Researcher: The target is a Sel1 repeat family protein from Alphaproteobacteria: MRKPVVIGGMIVAAQMWGISAACAGPWEDGMAAYNRGDYVPAIRLFRPLAETGNARAQHLVGVMYRKGQGVARNSARAFMWLSLAARRGDARARAELQQVSQAMSPQEISQASEMAQACEASNYRACEY

The starting binder is a nanobody: EVQLVESGGGVVQPGGSLRLSCAASGFTISDYIMYWYRQAAGIERELIASILRSGTTFYVDSVKGRFTISRDNSENTMYLQMNSLRAEDTGLYYCASTKNSGYLSYSRQPEYWGQGTLVTVSS

The two are predicted to dock like this:
């Protein structure tokens, strides 16, 4: 699927020429990196999107913390990002949240829940405890 | 009834220090997530620091290394120690709190707010 071309910080559709050039934005670049297994570049691209409230990015950042992809494995951060995505209606995040919580102690869940509340209270600016 | 009352604001020169206090009544602060927010003129209120029930803290980059959030559970009071103050730190400082009520069913905004205390950093 072709992505819009970004020119001068604006997104422009490039369907006139059938061009597949760099019309990709941060999400598309992040997914390409993720699919290649280039997880450090991938999470670097997804994290700013997650911090704008993008639920799909929040879901993937959560998955990446759960699996240790591009970051050290961290169940509390995984739980936090997955719960934020689930609150915004991401059904995959809700299912994965159940899996992550089964591997966590009550204390870990309580702390991760607090992290999520504080992150949301800051409009996703204060999320990495 | 829940109340949060800030104090300790004032006028200070750049490079100076202030310590803000947030006295809580009607609840035990160690059961709550506690926050400091700042509102500069013409700008939306922004979170600057928080302390979780565990004692884990967070700071936004603009204050990290200069401000310290802490609490004294025996006095039911939270503090913000502000060092190396700059002109851009001028504003109304609010404390706020949220009771942890679960990860999918809480409000997006803190539940309780103080009235604010004014900090002015001027030469």
């Amino acid at each position: 699927m072709r992505k819009p071309v970004v020119i001068g910080g604006m997104i422009v559709a490039a369907q006139m020429w059938g061009i597949s050039a760099a019309c990709a934005g941060p999400w598309e670049d992040g997914m390409a990196a993720y699919n290649r297994g280039d997880y450090v570049p991938a999470i670097r691209l997804f994290r700013p999107l997650a911090e704008t409230g993008n639920a799909r990015a929040q879901h993937l950042v959560g998955v990446m913390y759960r699996k240790g992809q591009g970051v050290a494995r961290n169940s509390a951060r995984a739980f936090m990002w997955l719960s934020l995505a689930a609150r915004r209606g991401d059904a995959r995040a809700r299912a994965e949240l159940q899996q992550v919580s089964q591997a966590m102690s009550p204390q870990e869940i309580s702390q991760a829940s607090e992290m999520a509340q504080a992150c949301e209270a800051s409009n996703y600016r204060a999320c990495e405890y | 009834e829940v109340q949060l009352v800030e104090s300790g604001g004032g006028v200070v020169q750049p490079g100076g220090s202030l310590r803000l206090s947030c006295a809580a009544s009607g609840f035990t602060i160690s059961d709550y997530i506690m926050y400091w927010y700042r509102q500069a003129a013409g700008i939306e209120r922004e979170l600057i620091a928080s302390i979780l029930r565990s004692g884990t803290t967070f700071y936004v980059d603009s204050v990290k290394g200069r401000f310290t959030i802490s609490r004294d559970n025996s006095e039911n009071t939270m503090y913000l120690q502000m060092n190396s103050l700059r002109a851009e730190d001028t504003g109304l400082y609010y404390c706020a709190s949220t009771k942890n009520s679960g990860y999918l069913s809480y409000s997006r905004q803190p539940e309780y707010w103080g009235q604010g205390t004014l900090v002015t950093v001027s030469s």

Where do they meet?

Modeller: At a largely helical site. The binder's CDR1 and CDR2 cover target Glu114, Ala118 and Tyr129, while CDR3 reaches across target Gln117 and Glu120 to Arg87. Numbering is sequential along each chain, with no antibody scheme. All structures and binding effects here are computed, not measured. Each mutant is compared with the template, the best binder so far.

Researcher: Binder Leu104 and Tyr106 both hydrogen-bond to target Arg87 through their backbones, and Tyr106 also bonds to target Ala116 and Glu120. Is L104D+Y106D expected to enhance or reduce affinity?

Modeller: Expected to reduce it. Asp104 has no lasting contact and Asp106 only grazes Arg87. Short, charged side chains probably cannot replace the lost packing, even beside an arginine.

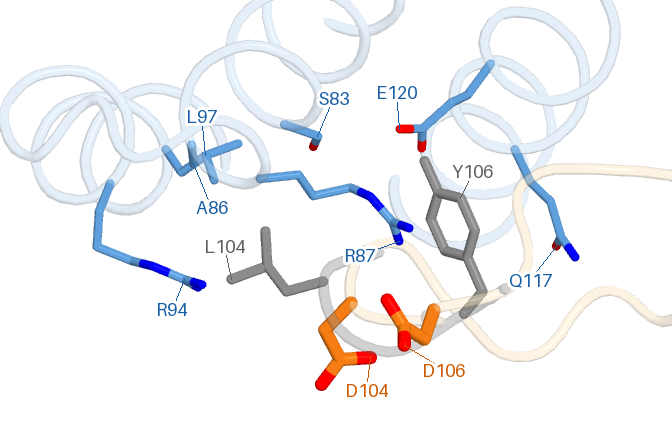
L104D+Y106D near target Arg87 and Glu120, with old side chains gray, new ones orange and target residues blue. These views use one predicted model apiece and draw its polar contacts as dashes; a bond that most other predictions lack is treated as absent in the text.

Researcher: Binder Ser50 hydrogen-bonds to target Tyr129, and the Gly102 backbone to target Gln117. True or false: S50Y+G102Y weakens binding.

Modeller: True, predicted binding weakens. Tyr50 reaches target Ala118 and Ala126, but Tyr102 finds no stable partner and binder Leu104 loses its bond to target Arg87. Replacing glycine may distort CDR3, though either substitution could be responsible.

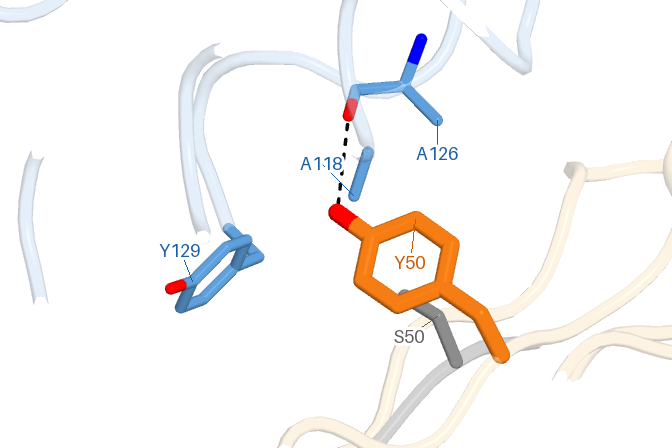
S50Y beside target Ala118, Ala126 and Tyr129.

Researcher: Binder Arg53 bonds to target Ser110 and forms a salt bridge with Glu114; binder Tyr106 lies against target Arg87, Gln117 and Glu120. What's the verdict on R53K+Y106F?

Modeller: Neutral, with predicted binding about unchanged. Lys53 keeps packing and a backbone bond at Glu114, without the salt bridge. Phe106 gives up the hydroxyl's bonds but adds packing against target Leu84 and Ala116, which may compensate.

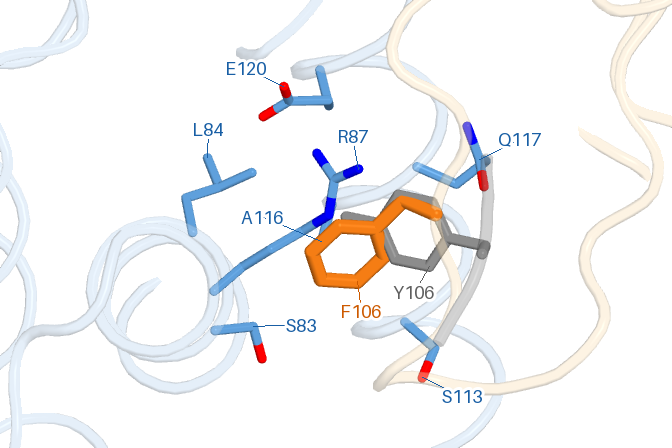
Y106F among target Leu84, Arg87, Ala116 and Glu120.

Researcher: Binder Thr98 grazes target Gln117, and binder Arg108 pairs with target Glu120 while close to the like-charged Arg88. Give me a call on T98Q+R108W: keep, cut or indifferent?

Modeller: Indifferent; modelled binding is flat. Gln98 bonds to Gln117, and Trp108 covers target Arg87, Ala116, Gln117 and Glu120. These gains may merely offset losing the salt bridge and binder Gly102's backbone bond.

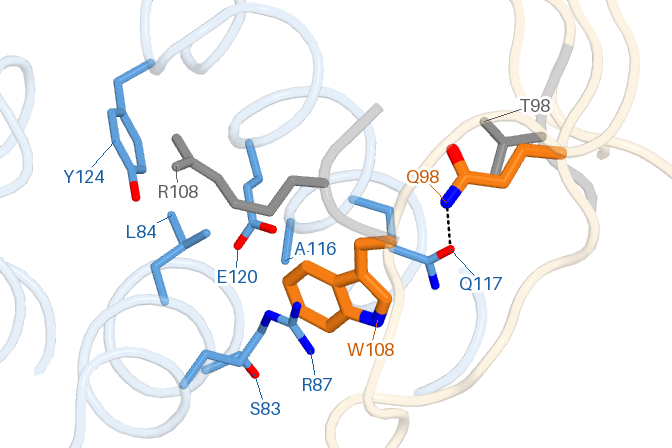
T98Q+R108W near target Arg87, Gln117 and Glu120.

Researcher: Binder Tyr106 and Arg108 share target Glu120, through a hydrogen bond and a salt bridge. Should Y106W+R108P enhance or reduce affinity?

Modeller: It is expected to enhance it, and this mutant becomes the template. Trp106 rests on target Arg87, Ala116 and Gln117 and still bonds to Glu120, which Pro108 touches. The indole offers a broad face with a hydrogen-bond donor, and proline may relieve repulsion from target Arg88 or stiffen the loop. Their shares cannot be separated.

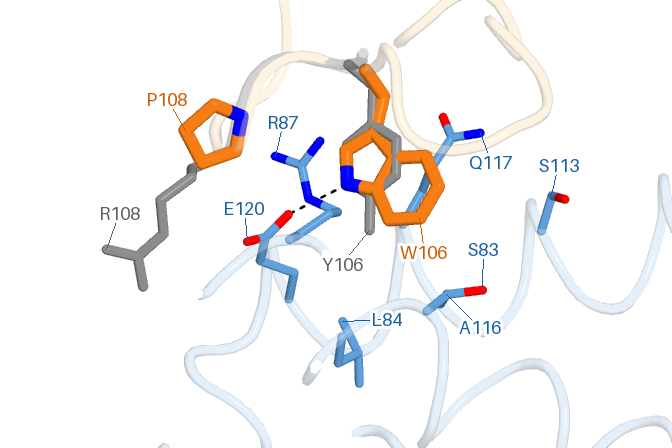
Y106W+R108P near target Arg87, Ala116, Gln117 and Glu120.

Researcher: Binder Tyr35 covers target Ala118 and Ala121; binder Leu52 meets target Glu114 and Tyr129. True or false: Y35L+L52V makes a weaker binder.

Modeller: True, it is predicted to be far weaker. No reliable bound arrangement emerges, so there are no new contacts to read. Both side chains shrink, plausibly leaving gaps against the helix.

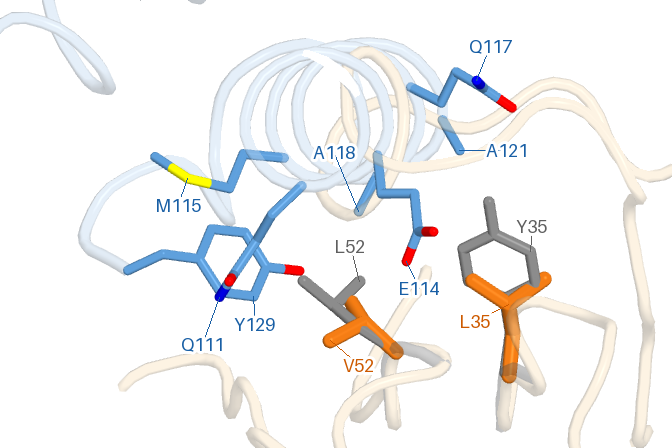
Y35L+L52V overlaid on the template's pose, near target Glu114, Ala118, Ala121 and Tyr129.

Researcher: Binder Ser50 bonds to target Tyr129, and binder Trp106 spans target Arg87, Ala116 and Gln117. Your verdict on S50Y+W106S?

Modeller: Unfavourable, with weaker computed binding. Tyr50 adds packing against target Ala118 and Tyr129, but Ser106 retains only the backbone bond to Arg87. Losing the ring is a likely cost, although both mutants carrying S50Y fare worse, so it may contribute.

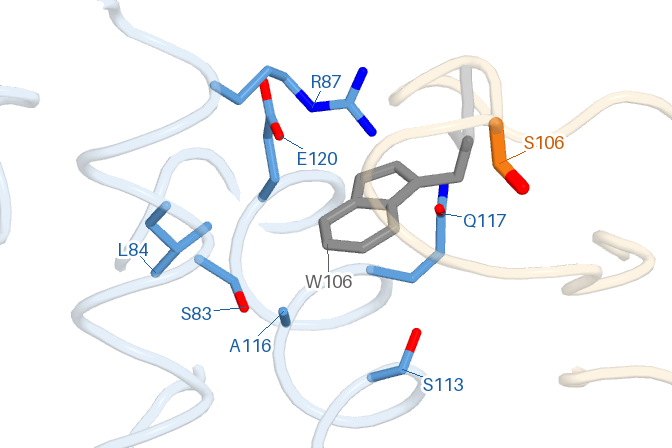
W106S among target Arg87, Ala116, Gln117 and Glu120.

Researcher: Binder Tyr35 sits on target Ala118 and Ala121, while binder Asn100 hydrogen-bonds to target Ser110, Glu114 and Gln117. Keep, cut or indifferent on Y35M+N100H?

Modeller: Cut; predicted binding worsens sharply, and the binder cannot be placed with confidence. Histidine may not fit asparagine's polar network, or methionine may be a poor stand-in for the flat ring.

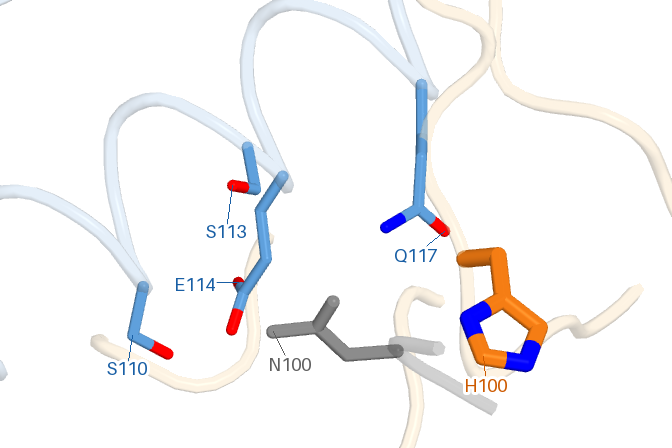
N100H overlaid on the template's pose, near target Ser110, Glu114 and Gln117.

Researcher: Binder Ile33 leans on target Glu114 and Gln117; binder Ser107 just brushes target Arg87. Is I33Q+S107Y expected to be enhancing or reducing?

Modeller: Expected to be strongly reducing, with no dependable complex. Glutamine may spoil a compact nonpolar contact, or tyrosine may crowd the loop.

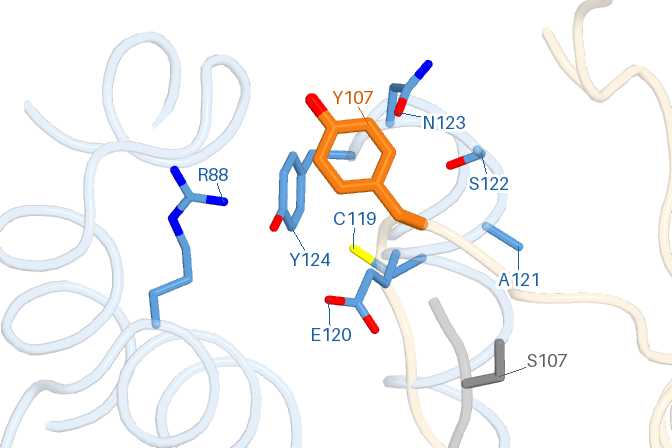
S107Y overlaid on the template's pose, near target Arg88, Glu120 and Tyr124.

Researcher: Binder Arg53 still engages target Ser110 and Glu114, and binder Thr98 hardly reaches target Gln117. True or false: R53V+T98S weakens binding.

Modeller: False, predicted binding strengthens, and this is the new template. Val53 keeps the packing and backbone bond at Glu114, dropping the salt bridge and the Ser110 bond, while Ser98 remains marginal. The charge appears dispensable, but the contacts don't explain the gain.

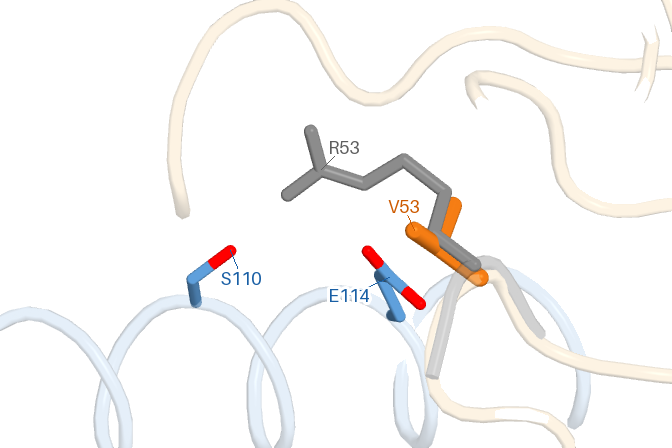
R53V beside target Ser110 and Glu114.

Researcher: Binder Leu52 now nestles among target Glu114, Met115 and Tyr129, and binder Pro108 touches target Glu120. What's the verdict on L52D+P108T?

Modeller: Very unfavourable, with far weaker predicted binding and no trustworthy placement. A carboxylate in a mostly nonpolar niche beside Glu114 is probably costly, though losing proline could also matter.

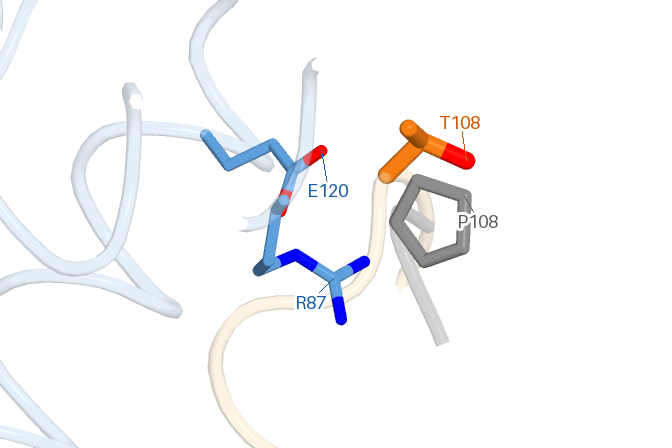
P108T overlaid on the template's pose, near target Arg87 and Glu120.

Researcher: Binder Phe58 contacts target Ala126 and Tyr129, and binder Tyr103 contacts target Phe79 and Leu97. Your call on F58P+Y103G: keep, cut or indifferent?

Modeller: Keep; modelled binding improves, so both enter the template. Pro58 retains both partners, and the Gly103 backbone bonds to target Ser113. Binder Leu47 and Ser54 gain packing while Tyr37 and Ser50 lose hydrogen bonds. Smaller residues may let the binder settle differently, but this mutant alone credits neither substitution.

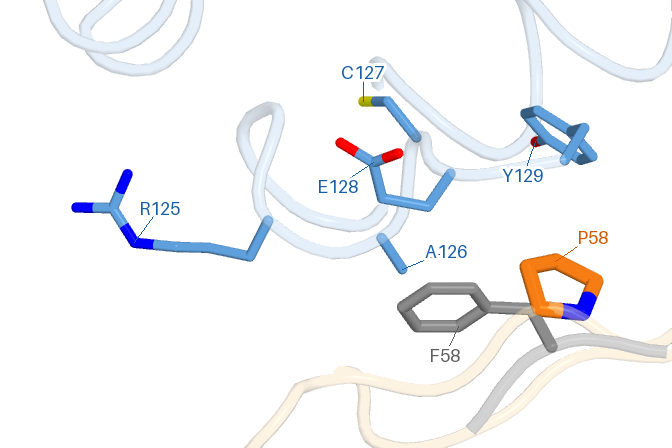
F58P beside target Arg125, Ala126 and Tyr129.

Researcher: Binder Val53 holds target Glu114; binder Leu104 rests on target Ser83 and Leu97. Is V53K+L104Y expected to enhance or reduce affinity?

Modeller: Expected to do neither, so the template stays. Lys53 restores the salt bridge, and Tyr104 packs more widely and bonds to target Arg94. However, binder Tyr35 loses its packing on target Ala118 and Ala121, perhaps cancelling those gains.

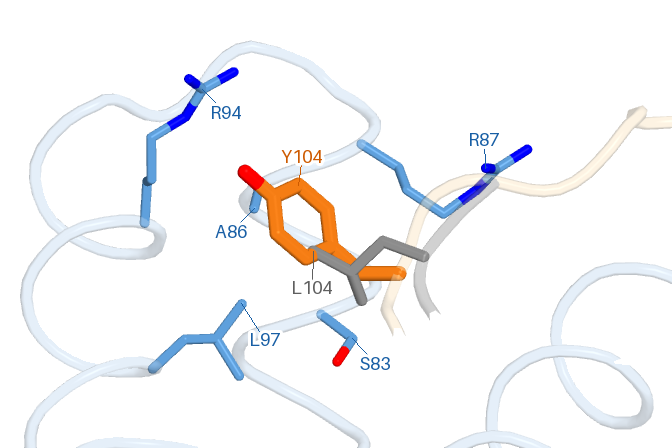
L104Y among target Ser83, Arg87, Arg94 and Leu97.

Researcher: Binder Leu52 touches target Glu114, Met115 and Tyr129, while binder Pro108 now only skims target Arg87, Glu120 and Ala121. True or false: L52N+P108M weakens binding.

Modeller: True, and greatly, in the prediction; the bound geometry is uncertain. Asparagine is uncharged, so the recurring trouble at 52 may be loss of leucine's nonpolar shape, although each such mutant carries a second substitution.

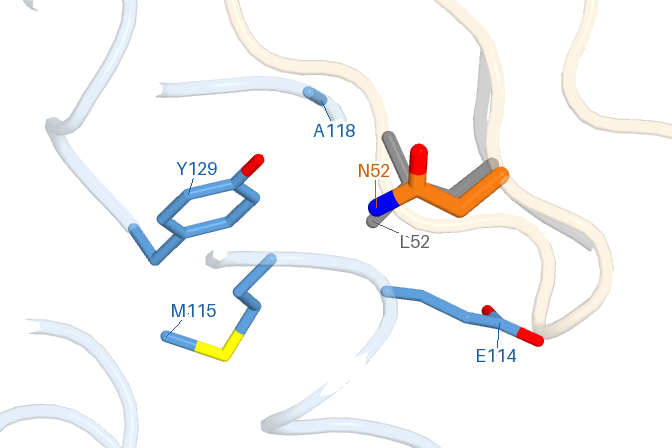
L52N among target Glu114, Met115, Ala118 and Tyr129.

Researcher: Binder Gly102 brushes target Ile109 and Ser113. Binder Leu104 meets target Ser83 and Leu97, with a backbone bond to Arg87. Your verdict on G102T+L104Q?

Modeller: Unfavourable, with far weaker computed binding. Thr102 meets Ile109 and Gln104 keeps leucine's partners, but binder Gly103 loses its bond to Ser113. That hardly explains so large a drop; restricted loop geometry or a polar amide against Leu97 may contribute.

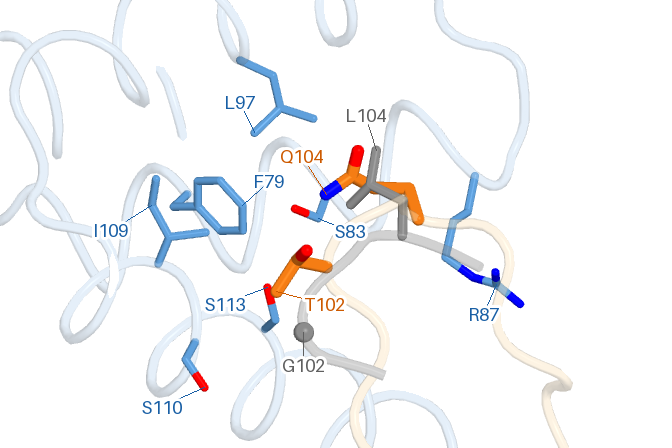
G102T+L104Q near target Ser83, Leu97, Ile109 and Ser113.

Researcher: Binder Val53 sits against target Glu114, and binder Gly103 bonds to target Ser113. Keep, cut or indifferent on V53K+G103Y?

Modeller: Indifferent; predicted binding is flat and the template stands. Lys53 adds the salt bridge, while Tyr103 trades the Ser113 bond for packing on target Phe79 and Leu97. Position 103 seems to have two workable arrangements.

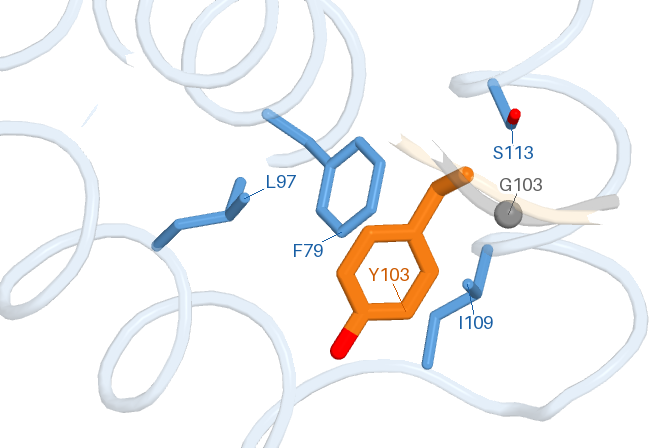
G103Y near target Phe79, Leu97 and Ser113.

Researcher: Binder Ile33 contacts target Glu114 and Gln117; binder Trp106 covers target Arg87, Ala116 and Gln117 and bonds to Glu120. Should I33F+W106F enhance or reduce affinity?

Modeller: It is expected to reduce it severely, leaving no convincing bound structure. Phenylalanine lacks the indole's donor, but it is tolerated at 106 in R53K+Y106F. Excess bulk at 33 is therefore the likelier cause, though the templates differ.

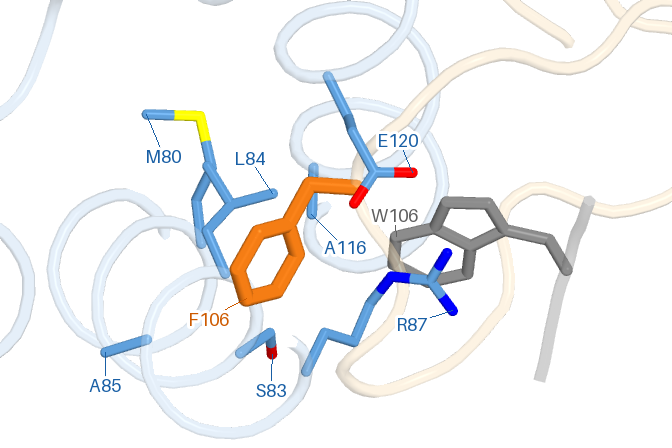
W106F overlaid on the template's pose, near target Leu84, Arg87, Ala116 and Glu120.

Researcher: Which design is best overall?

Modeller: The template carrying Y106W+R108P, R53V+T98S and F58P+Y103G. It is predicted to bind far better than the start, with a confidently modelled interface: EVQLVESGGGVVQPGGSLRLSCAASGFTISDYIMYWYRQAAGIERELIASILVSGTTPYVDSVKGRFTISRDNSENTMYLQMNSLRAEDTGLYYCASSKNSGGLSWSPQPEYWGQGTLVTVSS

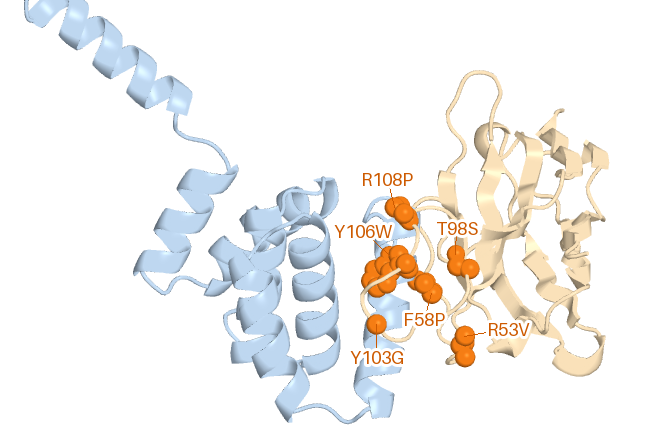
The final complex, with the target pale blue, the binder pale orange and side chains that differ from the start as orange spheres.

Researcher: What does this target want from a binder?

Modeller: Because substitutions come in pairs, single-position preferences are inferences. The predictions favour snug, largely nonpolar packing: binder Ile33 against target Glu114 and Gln117, binder Tyr35 over target Ala118 and Ala121, and binder Leu52 among target Glu114, Met115 and Tyr129. Every mutant altering one of these fares far worse.

In CDR3 they favour an aromatic residue at 106, with tryptophan bonding to target Glu120 and accompanied by Pro108 in the best design. They also favour leucine or tyrosine at 104 and glycine at 102. The backbones at 104 and 106 hold target Arg87, and binder Asn100 bonds to target Glu114. Large side chains seem unnecessary at 53, 58 and 103, where valine, proline and glycine serve.

The predictions argue against smaller or polar replacements at 52, polar or bulkier ones at 33, losing the ring at 35 or 106, aspartate or glutamine at 104, and possibly tyrosine at 50. Mutants restoring a salt bridge to target Glu114 show no computed gain, suggesting that fit and backbone hydrogen bonds matter more here than added charge pairing.